Interface swaps in a nanobody against a ketosteroid isomerase-related protein

The target was a bacterial ketosteroid isomerase-related protein.

Target sequence: MRNIETVNTYLDGFRKNDHEQILSCLTDDIRWTVFGGFQVTGKEAYDRNIDGAPVFIDPPELEVVRMVEQGDVVMAELVGVAKRAAGGEMRMSMAEVFVMREGKIAERRAWVVELKENDFR

Starting nanobody, numbered sequentially along the chain: EVQLVESGGGLVQPGGSLTLSCAASGFPFSKFDMAWYRQAPGKKRELVAGIFTDGRTDYMDSVKGRFTISRDNAKNSVYLQMNSLRAEDTAVYYCAAIFTTGINGLSYWGQGTLVTVSS

Structure prediction before any mutation:
């Protein structure tokens, strides 16, 4: 459960746009992979990308649907909603795998699906 | 390596038109949303127009009806047609490529092209 606490603290940092809180949960060599999109390595590169997409006006609303831990792996199912600067919402279903090392996130592996209008809320 | 190169900026009189272009390379262009931002001296950078991977577009209120964003995935390029230009449109315009996960995202930025609207 200690690793789940770290992941929850990390996610809470995004809700507050708190860079220090987010970065404190990561190893220095954090590897972030968004499958189908990109990969980022290291805290410095990570920090440059914390603020989310620049098209949003507020930090995203994040709901943890479920989170499970086995050994050094935490898996989370998330739903996200963000308000666009030009109007309307972006809704997403996410699967995230966190590989932990010494109580910190060493890898973040993400699968993201944007939900169109009535897609399973 | 990743590059976003803007062109087409310049000096134009009020009421005039310009077309900005952004040539992109080094990343999977068709999977990224594209946007134009601008920054006037002493002001924060602001979103002007965006075009999503599915072709939908969004505009800030003050440019609706005057500016049109478009993209050409075959040429890895994004364009901003600016009509009926006003003095308040004077700024450095930046091309941006954005991939969002809903929690956070990745953005690449160009170096900018200056647009000056002055008589």
């Amino acid at each position: 459960m200690r690793n789940i606490e770290t992941v929850n603290t990390y996610l809470d940092g995004f809700r507050k746009n708190d860079h220090e809180q987010i970065l404190s949960c990561l190893t220095d060599d954090i590897r972030w992979t968004v499958f189908g999109g990109f990969q980022v390595t290291g805290k410095e590169a990570y920090d440059r990308n914390i603020d989310g997409a620049p098209v949003f006006i507020d930090p995203p609303e994040l709901e943890v649907v479920r989170m499970v831990e086995q050994g050094d792996v935490v898996m989370a199912e998330l739903v996200g909603v963000a308000k666009r600067a030009a109007g309307g919402e972006m809704r997403m279903s996410m699967a995230e795998v966190f590989v932990m090392r010494e109580g910190k996130i060493a890898e973040r592996r993400a699968w993201v699906v944007e939900l169109k209008e009535n897609d399973f809320r | 390596e990743v590059q976003l190169v803007e062109s087409g900026g310049g000096l134009v009189q009020p009421g005039g038109s310009l077309t900005l272009s952004c040539a992109a390379s080094g990343f999977p262009f068709s999977k990224f949303d594209m946007a134009w931002y601008r920054q006037a001296p002493g002001k924060k950078r602001e979103l002007v127009a965006g075009i999503f991977t599915d072709g939908r577009t969004d505009y800030m209120d003050s440019v609706k009806g005057r500016f049109t964003i478009s993209r050409d995935n075959a040429k890895n390029s994004v364009y901003l047609q600016m009509n009926s230009l006003r003095a308040e449109d004077t700024a450095v315009y930046y091309c941006a490529a954005i991939f969002t996960t809903g929690i956070n995202g990745l953005s690449y930025w160009g170096q900018g092209t200056l647009v000056t609207v002055s008589s």

All structures and outcomes here were computed predictions, and none was tested experimentally.

1. The first candidate combined K31T in the binder's CDR1 with T101V in CDR3. K31 had grazed target G36, and T101 had rested against target V34 and V112. The modelled interaction got weaker, so the start remained the running best. The binder could not be placed reliably, leaving no contacts to explain the loss.

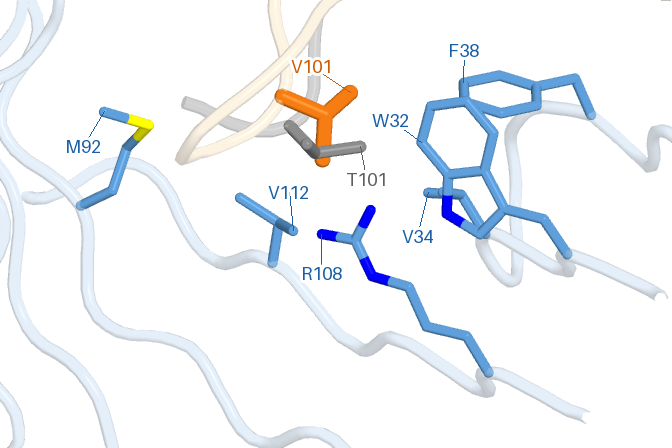
T101V near target V34 and V112, with the old side chain gray, the new one orange and target residues blue. The close-ups each come from a single predicted structure, whose polar contacts are dashed; a bond that most other predictions lack is treated as absent in the text.

2. In CDR2, F52Y replaced a ring lying against target R84, and R56K replaced an arginine close to the target's positively charged R84 and K116. The pair was predicted to be tolerated, with no clear gain, and was not kept. Y52 lay against target F56 instead, while K56, still positive, found no steady partner.

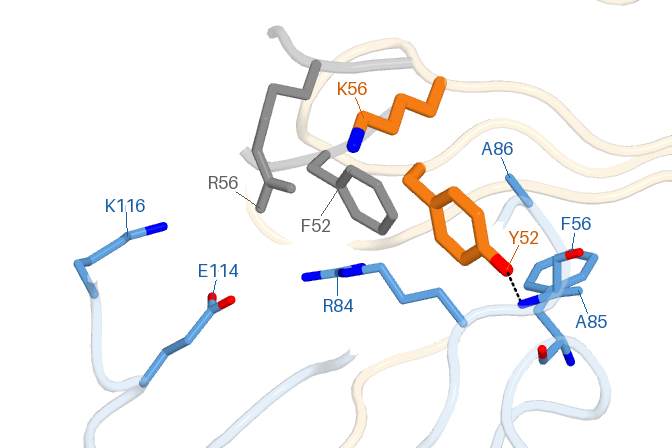
F52Y and R56K with target F56, R84 and K116.

3. R56E reversed the charge near target R84 and K116, while L106M changed a CDR3 leucine that touched target F38. Predicted binding was essentially unchanged, and the start stayed in place. M106 reached target N49 as well as F38, but E56 formed no lasting salt bridge, which may be why the reversal brought no evident benefit.

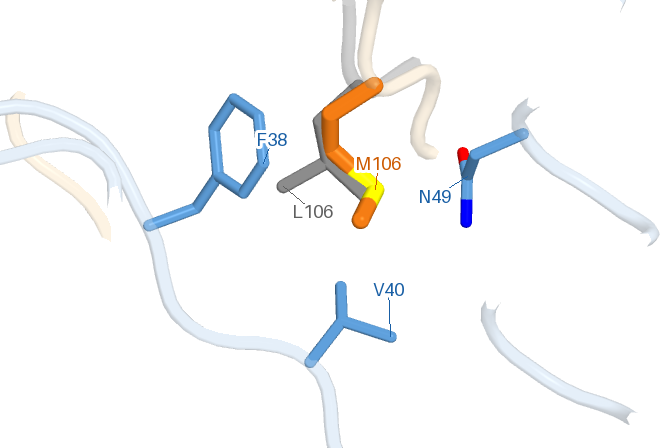
L106M beside target F38, V40 and N49.

4. F52W enlarged the ring against target R84, and F99S removed a CDR3 ring that sat on target V34, G37 and F38. This candidate was predicted to bind worse and was dropped. It had no dependable pose. Serine would probably cover that hydrophobic patch poorly, though the bulkier tryptophan could also have contributed.

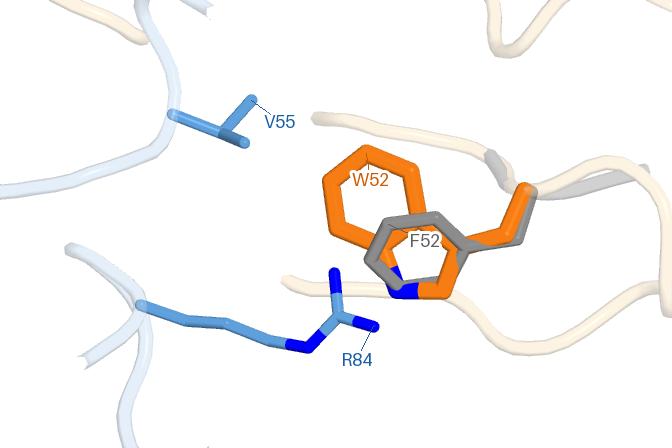
F52W near target V55 and R84, with the variant laid onto the earlier design's pose.

5. T101M and L106Y put larger side chains where the binder had touched target V34 and V112, and target F38, respectively. The modelled interaction got stronger, and this became the running best. M101 stretched across target M90, V112, V113 and E114, while Y106 covered target W32, F38, V40 and N49. Broader packing over these largely hydrophobic strands was the likely reason, although the two contributions could not be separated.

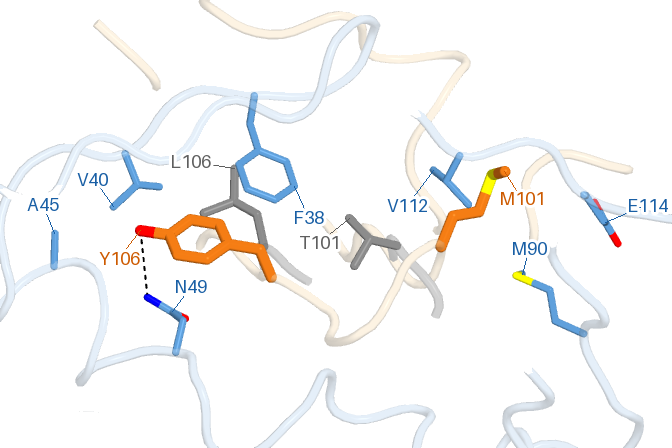
T101M and L106Y among target F38, V40, N49, M90 and V112.

6. Next came R56D, T100N and G105T. R56 had been near the like charge of target R84, T100 had skimmed target A53, F56 and M90, and G105 had brushed target W32 and N49. Together the swaps were predicted to stabilize the complex, and all were carried forward. N100 settled against target F56, and the T105 backbone hydrogen-bonded to target N49. D56 had no steady contact, so any benefit there probably came from relieving repulsion.

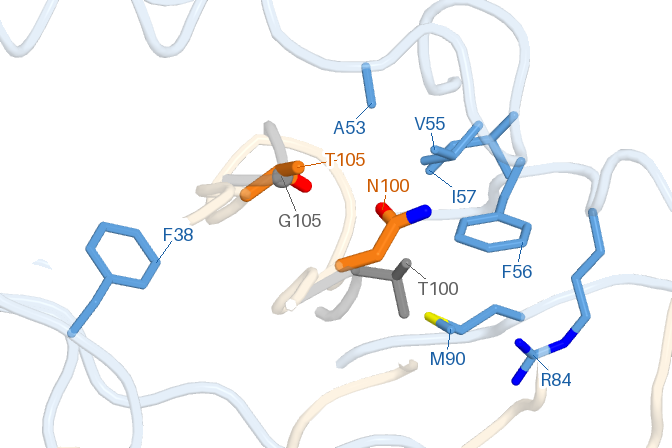
T100N and G105T with target A53, F56 and M90.

7. This candidate carried F52A, I98L and N100G. In the running best, F52 touched target A86, I98 had no consistent partner, and N100 leaned on target F56. The combination was predicted to be severely damaging and was discarded. L98 reached target P54, but A52 lost contact and G100 only grazed target F56 and M90. Stripping two side chains plausibly cost more packing than leucine supplied, and glycine may have loosened the loop.

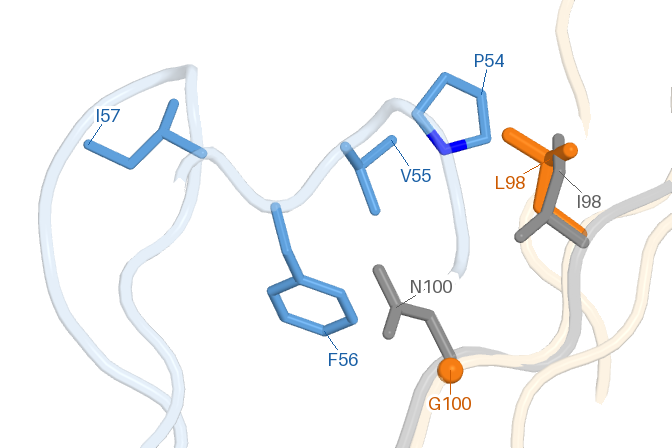
N100G and I98L beside target P54, V55, F56 and I57.

8. I103F, N104V and T105E altered consecutive CDR3 residues. I103 had nestled among target F14, L62 and M94, its backbone bonded to target R108. N104 had hydrogen-bonded to target W32, E96 and R108, and the T105 backbone to target N49. Predicted binding was far worse, and the running best held. No reliable pose emerged, but valine cannot make asparagine's side-chain hydrogen bonds, and phenylalanine may have crowded the pocket.

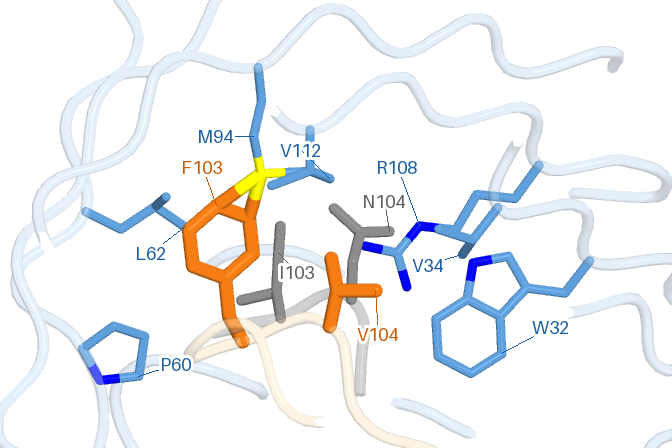
I103F and N104V among target W32, L62, M94 and R108.

9. F52P, Y106F and S107T were tried together. F52 had touched target A86, Y106 had covered target F38, V40 and N49, and S107 had skimmed target N49 and A53. The swaps were predicted to destabilize the complex and were not retained. F106 kept the tyrosine's packing but lacked its backbone hydrogen bond to target N49, T107 made only glancing contacts, and P52 made no steady ones. Either the missing bond or the missing ring at 52 could have mattered.

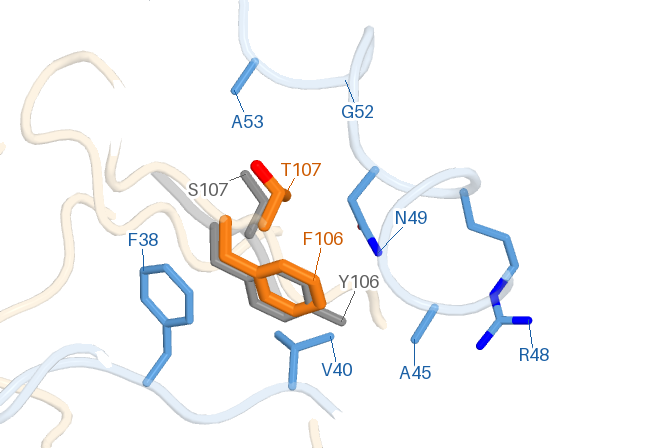
Y106F and S107T near target F38, V40, N49 and A53.

10. I103V shortened the side chain lying among target F14, L62 and M94, and S107T again changed the serine beside target N49 and A53. The modelled interaction weakened, leaving the running best unchanged. T107 gained a backbone hydrogen bond to target N49, but V103 no longer reached target M94, suggesting that valine underfilled the pocket.

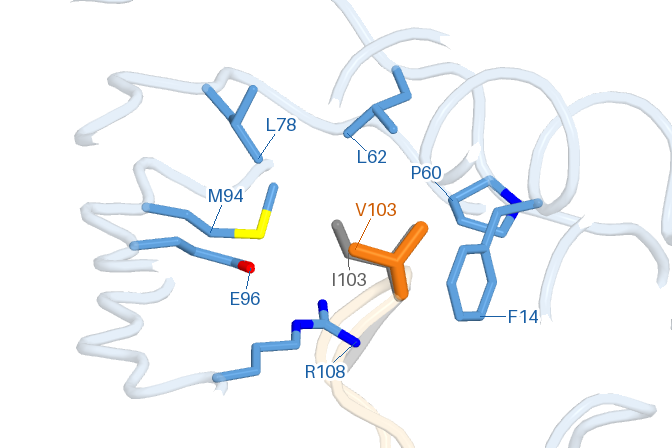
I103V with target F14, L62 and M94.

11. P28K and K31L changed CDR1 residues that had rested on target G37 and grazed target G36, respectively, while I103T changed the isoleucine in the same pocket. This set was predicted to be damaging and was set aside. K28 lost the contact, and L31 stayed peripheral. T103 added a hydrogen bond to target R108 yet, like valine, missed target M94, again hinting that hydrophobic filling mattered there.

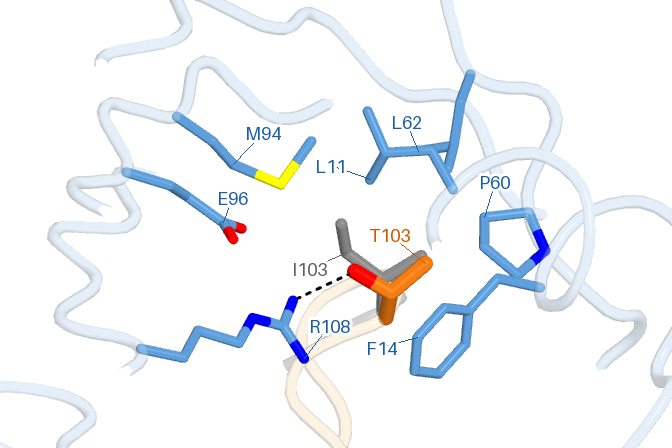
I103T with target F14, L62, M94 and R108.

12. N104R replaced the asparagine bonded to target W32, E96 and R108, and T105F the threonine whose backbone bonded to target N49. The modelled interaction became much weaker, and neither swap was kept. The binder shifted, with R104 merely brushing target I50 and G52, and F105 target N49 and I50. The bulky pair probably could not fit the earlier arrangement, which would also have put a positive charge beside target R108.

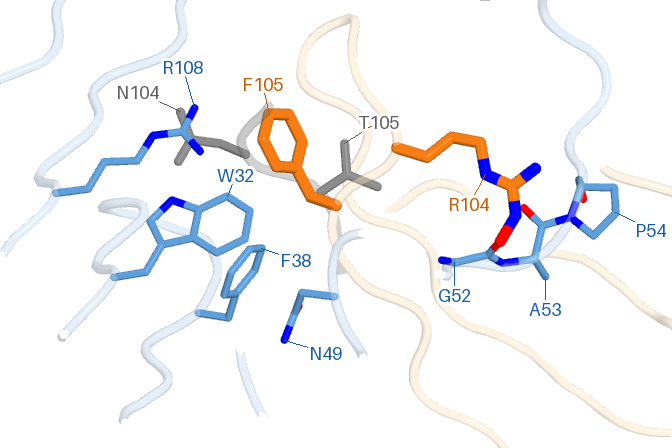
N104R and T105F near target W32, N49 and R108, with the old binder laid onto the new pose.

13. F52Y added a hydroxyl to the ring against target A86, and S107G removed a side chain lightly touching target N49 and A53. The candidate was predicted to bind worse than the running best and went no further. Y52 met target F56 and R84, and G107 bonded backbone to backbone with target N49. However, binder I103 lost its contact with target M94 and its bond to target R108, which may have outweighed those gains.

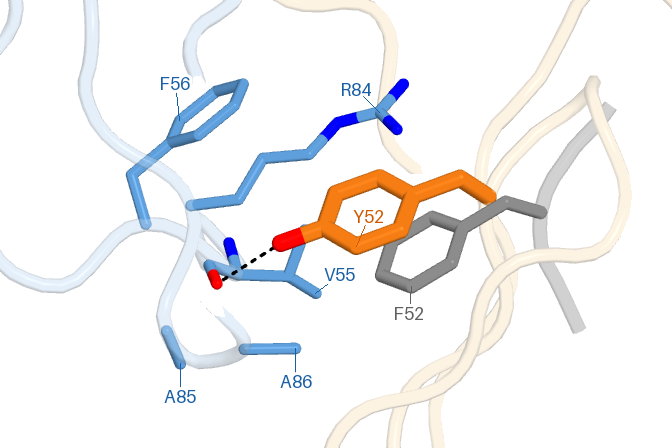
F52Y beside target F56, R84 and A86.

14. I98Y changed a residue without a steady partner, and N104H changed the asparagine linking target W32, E96 and R108. The pair was predicted to destabilize the complex greatly and was rejected. Y98 reached target P54, and H104 kept bonds to target E96 and R108 but not W32. Binder M101 and I103 came away from target M92 and M94, respectively, so the larger rings may have disturbed the loop's seating.

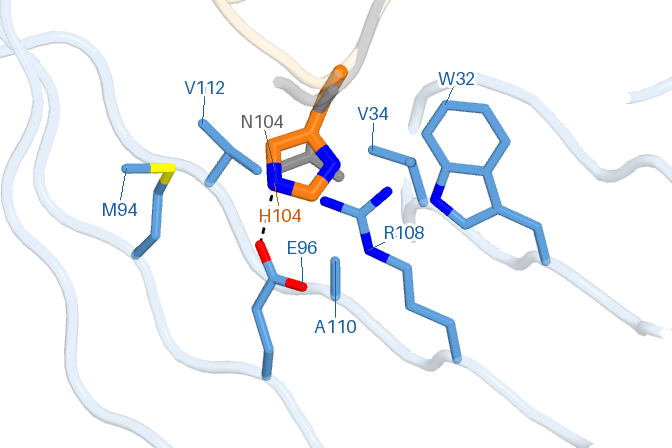
N104H among target W32, M94, E96 and R108.

15. M101T restored the starting threonine where methionine had touched target M92, V112 and E114. Alongside it, Y106F removed the hydroxyl from the ring on target F38, V40 and N49. The combination was predicted to be advantageous and became the running best. In a shifted pose, T101 lay on target W32 and F38, and F106 added target W32. The binder's framework also engaged, with Y37 bonding to the backbone of target P54 and L47 meeting target V55 and F56. This reseating apparently outweighed the lost hydrogen bonds, including that from binder N104 to target E96.

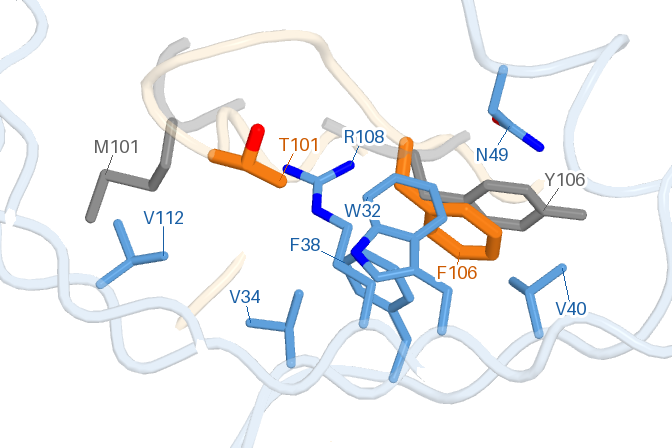
Y106F and M101T with target W32, F38, V40 and V112.

16. F52M replaced the ring now lying against target I57 and R84, and Y108V replaced a CDR3 tyrosine that skimmed target F38. Binding was predicted to be much worse, so the running best stood. M52 kept only target R84, and V108 had no steady contact. Binder Y37 lost its bond to target P54 and binder D54 its salt bridge to target R84. Although other contacts formed, the aromatic rings may have been supporting the wider arrangement.

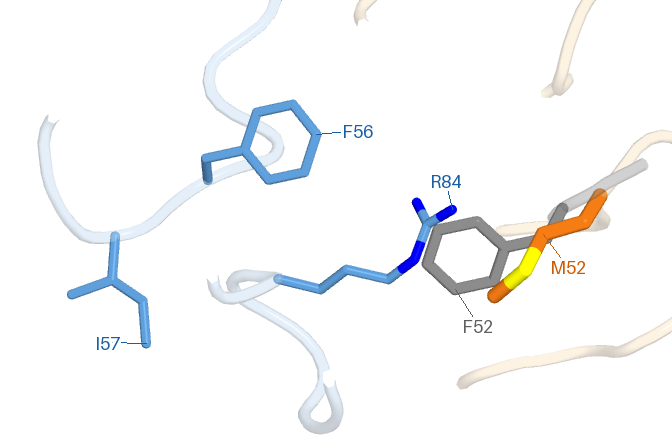
F52M near target F56, I57 and R84.

17. K31Y changed the lysine grazing target G36, and F52E put an acid in place of the ring on target I57 and R84. The modelled interaction got weaker, and both swaps were dropped. Y31 settled on target G36, and E52 formed a salt bridge with target R84 but left I57. Framework contacts with target A53, P54 and F56 were lost too, so charge pairing seemed a poor substitute for the ring's packing.

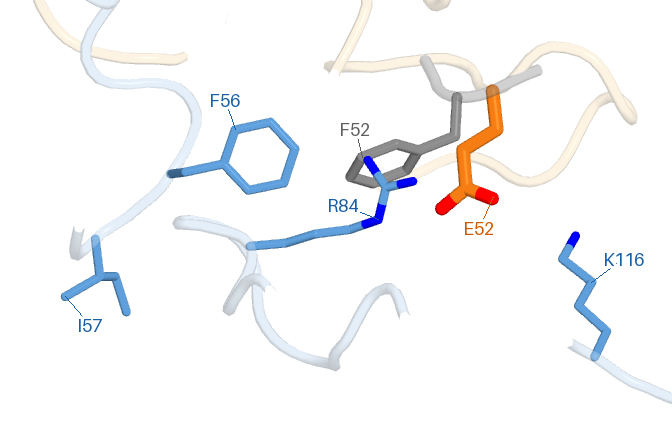
F52E with target I57, R84 and K116.

18. G102L added a side chain where CDR3 had lightly touched target P60, L62, G80, M92 and M94. Its partner, N104H, changed an asparagine now resting on target F14 and W32 and bonded to the backbone of target N49. The pair was predicted to be damaging and was not adopted. L102 packed broadly, including against target M90 and M92, but H104 lacked the bond, and binder T101 left target W32 and F38. Added bulk perhaps displaced the loop.

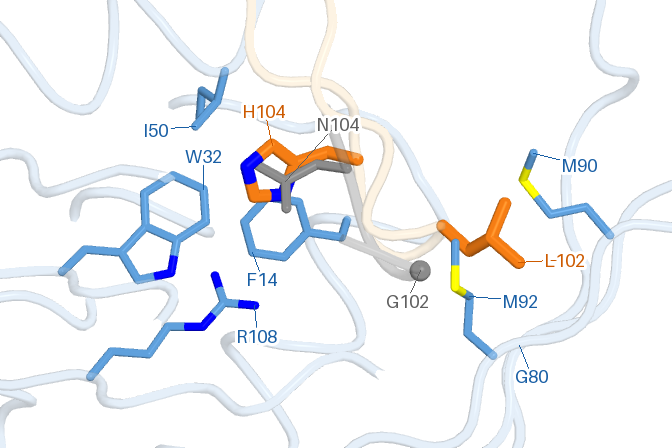
G102L and N104H among target F14, W32, G80, M90 and M92.

19. D54Y replaced a CDR2 aspartate salt-bridged to target R84 and K116, and T105N changed a residue skimming target N49 and D51 through A53. The swaps were predicted to destabilize the complex and were left out. Y54 rested against target R84 without the bridges, binder D56 lost its own bridge to that arginine, and N105 remained loosely engaged. Lost charge pairing was the likeliest cause.

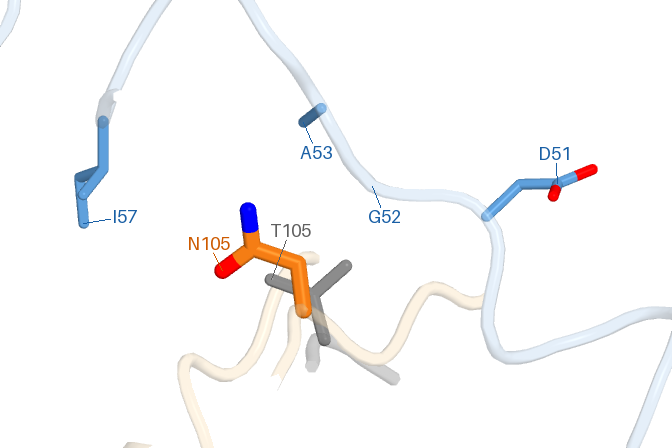
T105N beside target D51, G52, A53 and I57.

The best design overall was candidate 15, which differed from the start by R56D, T100N, G105T and L106F. It was predicted to bind far better than the start, with moderate confidence in the modelled interface.

Final sequence: EVQLVESGGGLVQPGGSLTLSCAASGFPFSKFDMAWYRQAPGKKRELVAGIFTDGDTDYMDSVKGRFTISRDNAKNSVYLQMNSLRAEDTAVYYCAAIFNTGINTFSYWGQGTLVTVSS

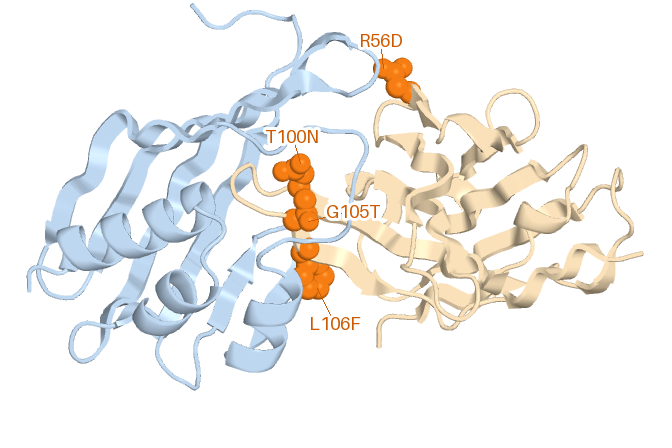
The whole final complex, with the target pale blue, the binder pale orange and side chains that differ from the start as orange spheres.

The predictions favored a CDR3 that covered the target's hydrophobic strands: F99 on target V34, G37 and F38, an aromatic ring at 106 across target W32, F38, V40 and N49, and I103 in the pocket of target F14, L62, L78 and M94. They also favored a compact, hydrogen-bonding asparagine at 104 and modest polar residues at 100, 101 and 105, although methionine served at 101 in an earlier pose. Outside CDR3, the preferred binder had F52 against target I57 and R84, aspartates at 54 and 56 facing the target's R84 and K116 patch, and framework Y37 and L47 along the target loop from A53 to F56.

The models argued against replacing binder I103 or N104, stripping the rings at 52 or 99, adding bulk at 102, or giving up the charge at 54. Because swaps always came in groups, these preferences were inferences about individual positions. New contacts at a swapped residue often came with losses elsewhere, and the predictions favored side chains that left the whole loop well seated.